Interviewer: The target is a DUF3572 family protein from an unclassified Thermopetrobacter: MGAGMKHKGMPDAEVSAALALRALEWLLRDDGRRERFMAMTGCGPEDLRAAAEAPWLLVAVLDYLLGDESLLLAFCADCDIAPDMPRLAHLRLTRS

The starting binder is a nanobody: EVQLVESGGGLVQAGGSLRLSCVASGITIGGGLYAWYRQPPGNERDWVATIIGGWPLYADSVKGRFTVSRDNAKNTLYLQMNSLEPEDTATYYCWDLINNIWGQGTLVTVSS

Predicted starting complex, target first:
Amino acid sequence: MGAGMKHKGMPDAEVSAALALRALEWLLRDDGRRERFMAMTGCGPEDLRAAAEAPWLLVAVLDYLLGDESLLLAFCADCDIAPDMPRLAHLRLTRS
Amino acid sequence: EVQLVESGGGLVQAGGSLRLSCVASGITIGGGLYAWYRQPPGNERDWVATIIGGWPLYADSVKGRFTVSRDNAKNTLYLQMNSLEPEDTATYYCWDLINNIWGQGTLVTVSS
Repeated sequence: MGAGMKHKGMPDAEVSAALALRALEWLLRDDGRRERFMAMTGCGPEDLRAAAEAPWLLVAVLDYLLGDESLLLAFCADCDIAPDMPRLAHLRLTRS
Repeated sequence: EVQLVESGGGLVQAGGSLRLSCVASGITIGGGLYAWYRQPPGNERDWVATIIGGWPLYADSVKGRFTVSRDNAKNTLYLQMNSLEPEDTATYYCWDLINNIWGQGTLVTVSS
């Protein structure tokens, strides 16, 4: 998923979903980030399991990151992602 | 209690193939978020692949060579590794992202 889409305009739906899934993985692999994500979003393990196959989880992950600039920038740095890509992915996944 | 147990590692020559298995107990694998990571000797764990539902994602370094899959009937995740290179030498771990449970790892050594 660090698949080379760093800064090339609007990502398609597949690239956007992949970025959101990478962000979810990044949030869950660190104990502190995991705990804070679950507390702040109200999502427990059963919610995540039910939502793993649904697009609303992907949007929720990006919403969470976009609401915390320090966290967003850390994700982008750790995963070598252009800082505007999470916002663009969010826009793509929220279009009808 | 939930456990993940990896197997299938071993010594293989460059260009060869291995299939790793991650057998879950105490939980049904279907519908979860699972990942494969690897830790090369003397290095940190690196992401290899993630499977969410039926959607696989891969690190650039393994794309086209590795395939992650799930067999719900056997409650097992697989990592099919083809065209192995010495750089793939590592201990491979499976990870249940939702429950934050790691397996013990299985060693893969790729000789040149």

How does it sit?

Designer: It lies against a mostly helical surface. Numbering each chain sequentially, without an antibody scheme, the binder's Ile52, Trp55 and Leu57 in CDR2 gather around target Leu21, and Leu33 in CDR1 meets target Leu24 and Ala52. Framework Tyr37 hydrogen-bonds to target Glu25 and Arg29, while the CDR3 backbone bonds to target Arg34. Every structure and outcome here comes from computation, not measurement.

Interviewer: What happens with binder leucine 97 to methionine and asparagine 99 to aspartate?

Designer: Predicted affinity increases, and this variant becomes the working design. In CDR3, Met97 keeps leucine's contacts and also reaches target Leu28. Asp99 forms a salt bridge with target Arg49, which the neutral asparagine only grazes. Either replacement could account for the gain.

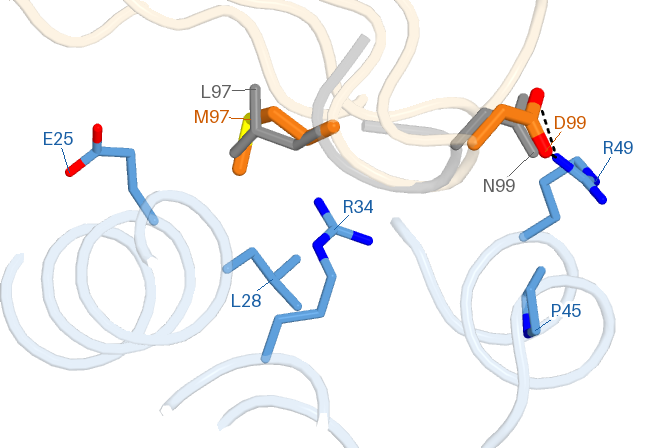
Leucine 97 to methionine and asparagine 99 to aspartate, with old side chains gray, new ones orange, and target Glu25, Leu28, Arg34, Pro45 and Arg49 blue. Dashes in these pictures mark polar contacts in a single prediction; a bond that most other predictions lack is treated as absent in the text.

Interviewer: And glycine 30 to serine with glycine 31 to asparagine, in CDR1?

Designer: The pair is predicted to be beneficial, so both stay. Position 30 has no lasting target contact either way, and position 31 remains peripheral. Binder Met97 gains target Leu24, while binder Arg70 loses a salt bridge to target Glu53. These contacts don't clearly explain the improvement.

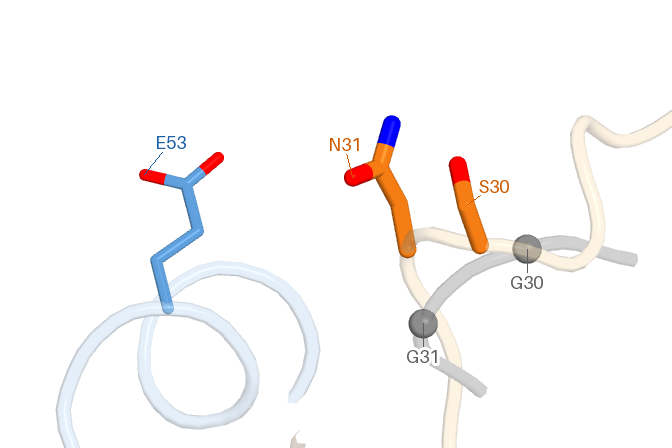
Glycine 30 to serine and glycine 31 to asparagine, with target Glu53.

Interviewer: What about asparagine 100 to tyrosine, in CDR3?

Designer: It scores far below the working design. Tyrosine still lies against target Arg34 and adds hydrogen bonds to it and to the backbone of target Leu28. However, binder Met97 and Ile98 lose their backbone bonds to Arg34, and Met97 leaves target Leu24. The large ring probably displaces the loop, costing more than its new bonds return.

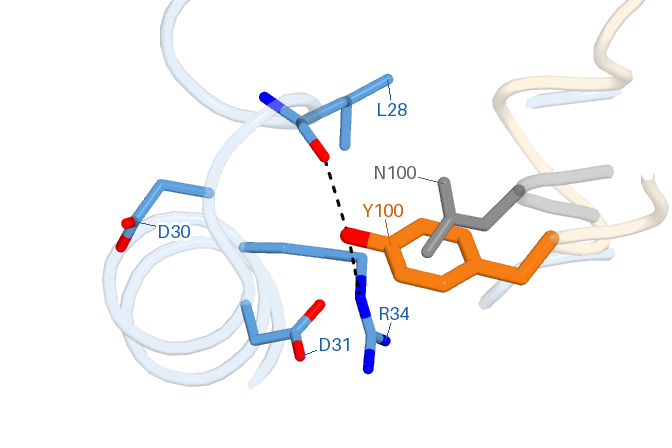
Asparagine 100 to tyrosine, with target Leu28, Asp30, Asp31 and Arg34.

Interviewer: How does tryptophan 95 to phenylalanine fare?

Designer: That replacement is expected to reduce affinity. Trp95 in CDR3 rests against target Leu28 and Arg29, whereas phenylalanine holds no stable contact, and binder Met97 also loses target Leu24. The smaller ring seems unable to span the gap.

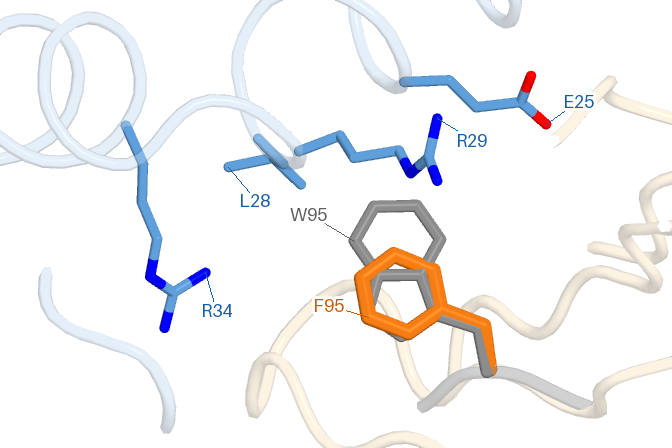
Tryptophan 95 to phenylalanine, with target Glu25, Leu28, Arg29 and Arg34.

Interviewer: And reverting asparagine 31 to glycine and methionine 97 to leucine?

Designer: Predicted affinity decreases, so neither is kept. Leucine retains target Glu25 and the backbone bond to target Arg34 but misses target Leu24 and Leu28. Glycine gives up asparagine's faint contacts. Methionine's longer reach plausibly matters, though the paired changes leave that unproven.

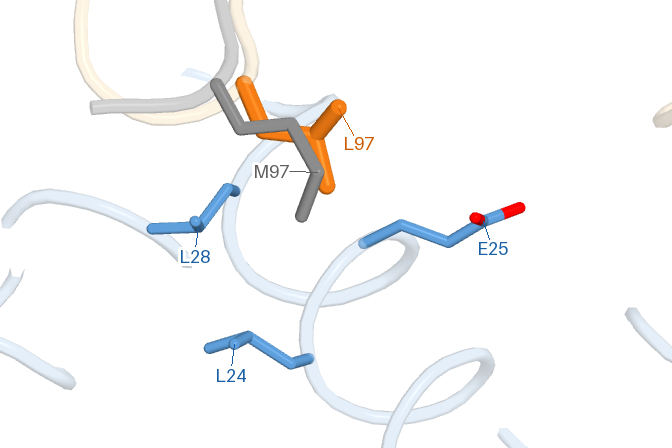
Methionine 97 to leucine, with target Leu24, Glu25 and Leu28.

Interviewer: What does leucine 33 to methionine do?

Designer: It is expected to enhance affinity and joins the working design. Leucine at this CDR1 position is touching only target Ala52, while methionine also reaches target Leu24 and Leu48. A flexible, unbranched chain appears to fit this hydrophobic patch better. The backbone of binder Gly54 also gains a hydrogen bond to target Glu53.

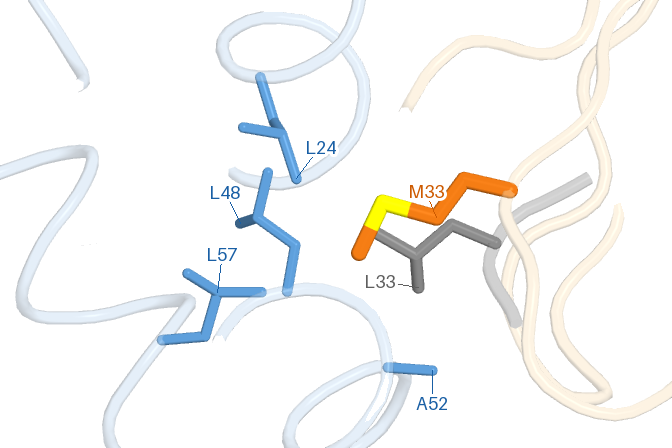
Leucine 33 to methionine, with target Leu24, Leu48, Ala52 and Leu57.

Interviewer: How about glycine 53 to phenylalanine with tryptophan 95 to valine?

Designer: Predicted affinity decreases sharply. Phe53 in CDR2 settles against target Leu21, Ala52 and Glu53, where glycine has little contact, but Val95 loses tryptophan's hold on target Glu25, Leu28 and Arg29. Other contacts rearrange, and binder Tyr37 loses its hydrogen bond to Glu25. The phenylalanine's own effect can't be separated out.

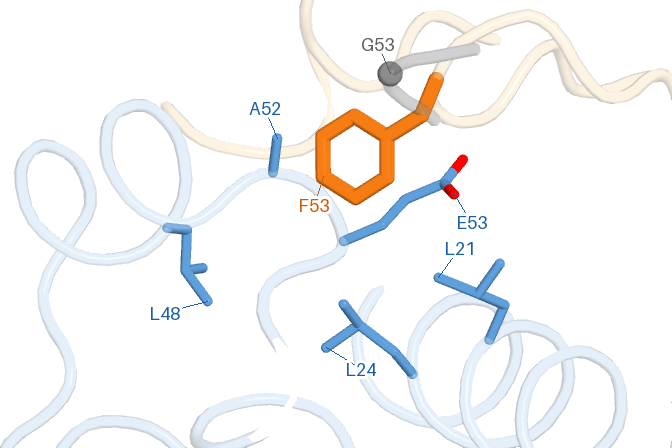
Glycine 53 to phenylalanine, with target Leu21, Leu24, Leu48, Ala52 and Glu53.

Interviewer: And tryptophan 95 to asparagine alone?

Designer: This is predicted to be strongly deleterious. The short polar side chain keeps none of tryptophan's packing, and binder Met33 trades target Leu48 for Leu28. A new salt bridge from binder Asp96 to target Arg49 apparently cannot make up for the missing ring.

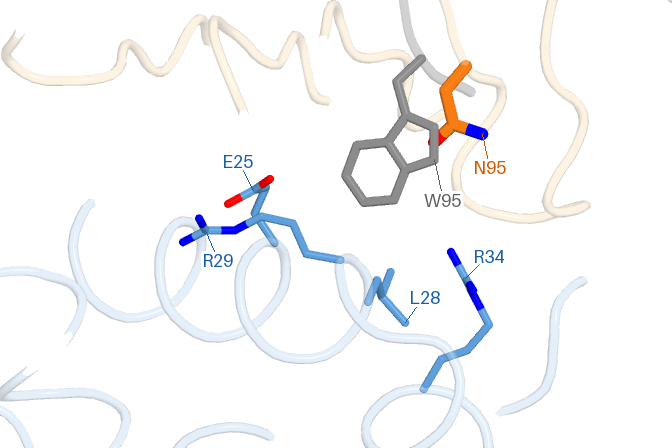
Tryptophan 95 to asparagine, with target Glu25, Leu28, Arg29 and Arg34.

Interviewer: What of isoleucine 52 to threonine with tryptophan 95 to isoleucine?

Designer: The variant scores far below the working design. The more polar Thr52 only skims target Leu21 and Ala52, which isoleucine covers, and Ile95 has no steady partner. Both may contribute, but the loss at 95 echoes the other smaller residues, suggesting that hydrophobicity without reach is insufficient.

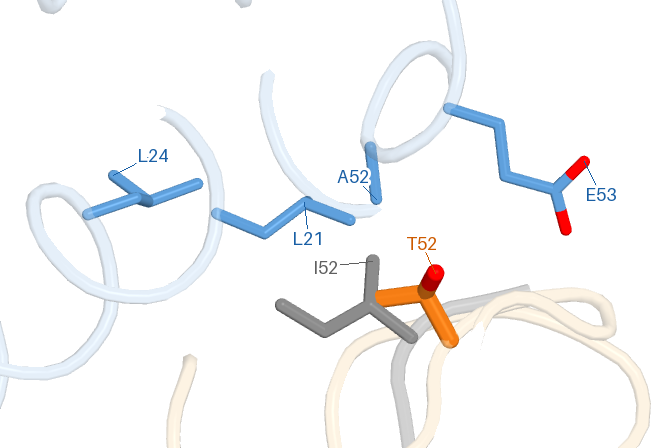
Isoleucine 52 to threonine, with target Leu21, Leu24, Ala52 and Glu53.

Interviewer: And isoleucine 52 to valine?

Designer: It is predicted to be neutral, so isoleucine stays. Valine preserves the contacts with target Leu21 and Ala52, suggesting that a slightly smaller branched hydrophobic residue serves equally well.

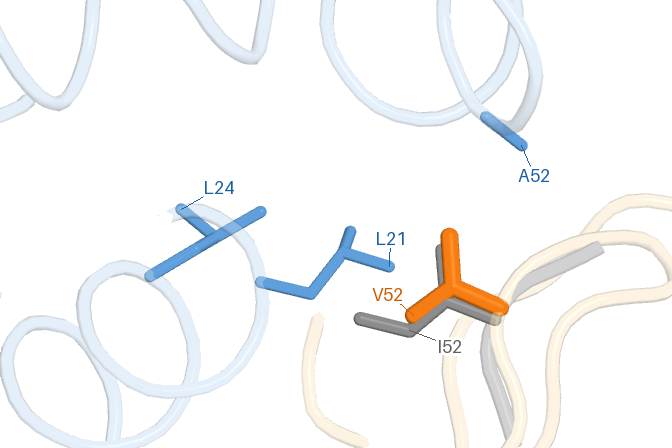
Isoleucine 52 to valine, with target Leu21, Leu24 and Ala52.

Interviewer: What comes of binder leucine 57 to valine with aspartate 99 to glutamine?

Designer: Together they are expected to reduce affinity. The shorter Val57 keeps target Ala18 and Leu21 but loses Arg22, and uncharged Gln99 gives up the salt bridge to target Arg49. Either loss could be responsible.

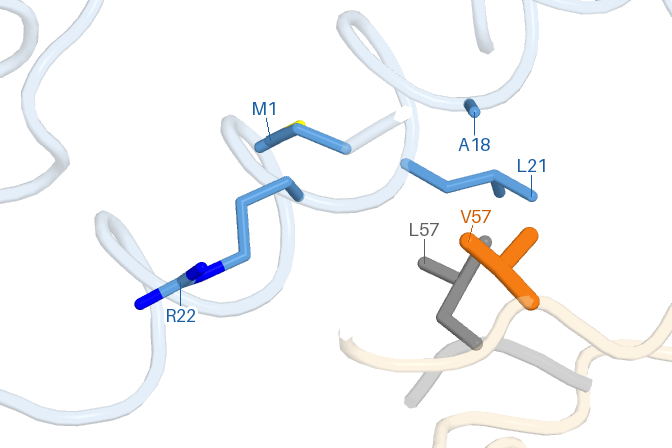
Binder leucine 57 to valine, with target Met1, Ala18, Leu21 and Arg22.

Interviewer: How about tyrosine 58 to leucine?

Designer: It scores about level with the working design and isn't adopted. Either side chain at this CDR2 position merely brushes target Met1, so there is probably little to gain or lose.

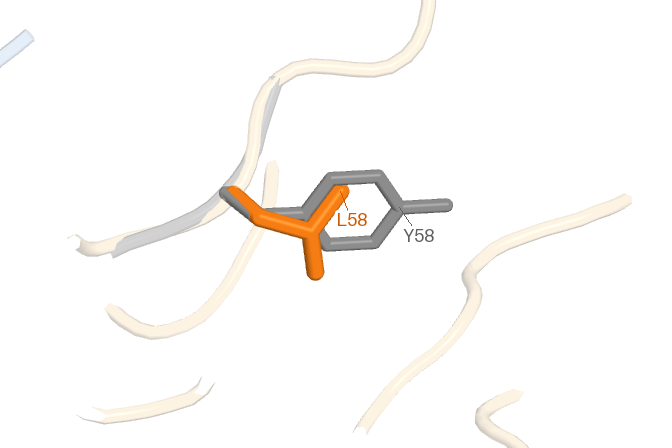
Tyrosine 58 to leucine, with no target residue close enough to draw.

Interviewer: And asparagine 31 to glutamate?

Designer: Predicted affinity is essentially unchanged, and Asn31 remains. Both residues make only glancing contact with target Arg49. Placing an opposite charge nearby doesn't guarantee a salt bridge.

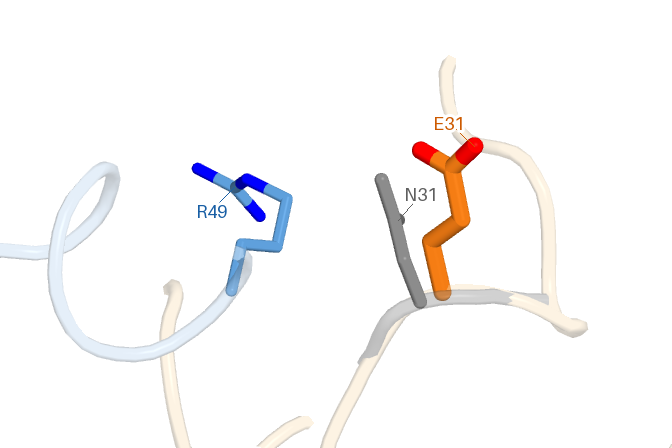
Asparagine 31 to glutamate, with target Arg49.

Interviewer: What about isoleucine 27 to glutamate with asparagine 100 to tryptophan?

Designer: The combination is expected to reduce affinity greatly. Glu27 in CDR1 turns a marginal contact with target Arg49 into a salt bridge. Trp100, however, lies against target Asp31 and Arg34 without asparagine's hydrogen bond to Asp31. Binder Met97 loses its backbone bond to Arg34, and binder Trp95 loses target Glu25. The resemblance to the tyrosine variant points to bulk at 100, although this pair doesn't isolate it.

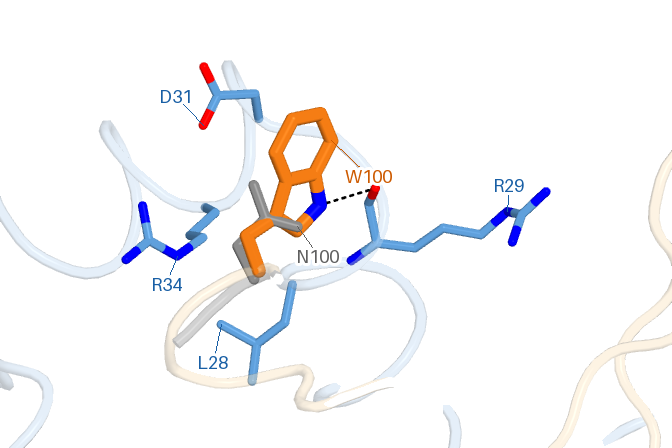
Asparagine 100 to tryptophan, with target Leu28, Arg29, Asp31 and Arg34.

Interviewer: How does proline 56 to methionine fare?

Designer: It scores above the working design and is carried forward. Neither residue at this CDR2 position has sustained contact with the target, so contacts don't explain the gain. Removing proline's backbone constraint might help the loop settle, but that is conjecture.

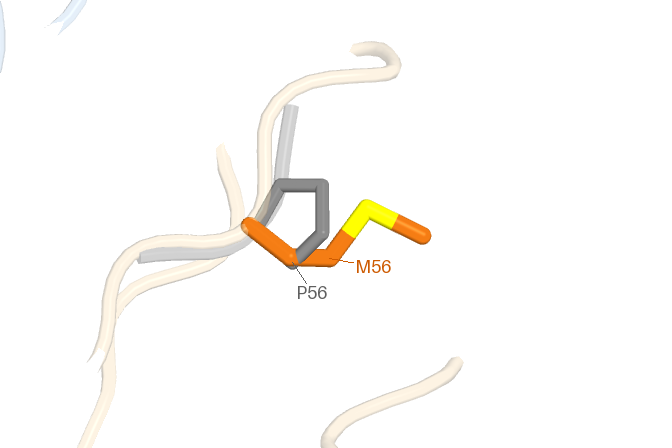
Proline 56 to methionine, with no target residue close enough to draw.

Interviewer: And glycine 54 to aspartate with aspartate 99 to asparagine?

Designer: That variant is predicted to be deleterious. Position 54 keeps its backbone bond to target Glu53, while Asn99 replaces the salt bridge to target Arg49 with a hydrogen bond. Losing the charge pair is a plausible cause, though an acid near Glu53 could also be unfavorable.

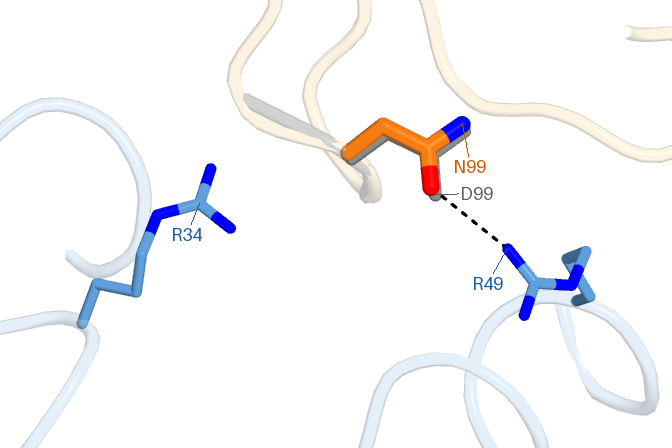
Aspartate 99 to asparagine, with target Arg34 and Arg49.

Interviewer: What happens with methionine 33 to leucine?

Designer: Predicted affinity decreases, so methionine stays. Leucine touches target Leu24 and Ala52 but falls short of Leu48. This single reversal supports the idea that reaching across the whole patch matters.

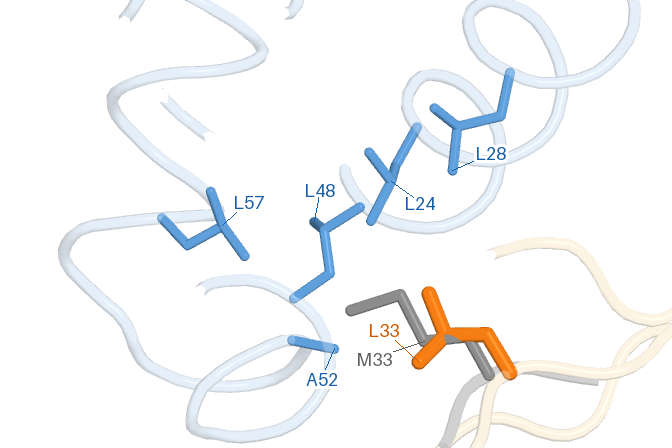
Methionine 33 to leucine, with target Leu24, Leu28, Leu48, Ala52 and Leu57.

Interviewer: Which design comes out best overall?

Designer: The one carrying Ser30, Asn31, Met33, Met56, Met97 and Asp99. It scores far above the start, and its interface is predicted with confidence. Its sequence is: EVQLVESGGGLVQAGGSLRLSCVASGITISNGMYAWYRQPPGNERDWVATIIGGWMLYADSVKGRFTVSRDNAKNTLYLQMNSLEPEDTATYYCWDMIDNIWGQGTLVTVSS

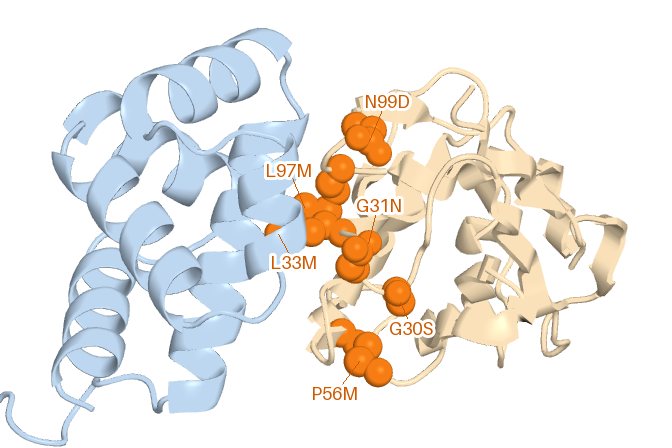
The final complex, with the target pale blue, the binder pale orange and side chains that differ from the start as orange spheres.

Interviewer: So what does this target want from a binder?

Designer: The predictions favor nonpolar side chains with enough reach to cover its helices. The clearest cases are binder Trp95, against target Glu25, Leu28 and Arg29, and binder Met33, across target Leu24, Leu48 and Ala52. Methionine at 97 and a negative charge at 99, facing target Arg49, also look favorable, though their evidence comes from paired replacements.

Around target Leu21, binder position 52 accepts isoleucine or valine, alongside Trp55 and Leu57. Framework Tyr37 and Trp47 extend the modelled interface, but like Trp55 they have no replacements to compare. Methionine is favored over proline at 56 for unclear reasons.

The predictions disfavor shrinking position 95 or putting a bulky aromatic at 100, where a small polar asparagine leaves the CDR3 backbone bonded to target Arg34. In these variants, new contacts elsewhere do not compensate for losing that packing or those backbone bonds.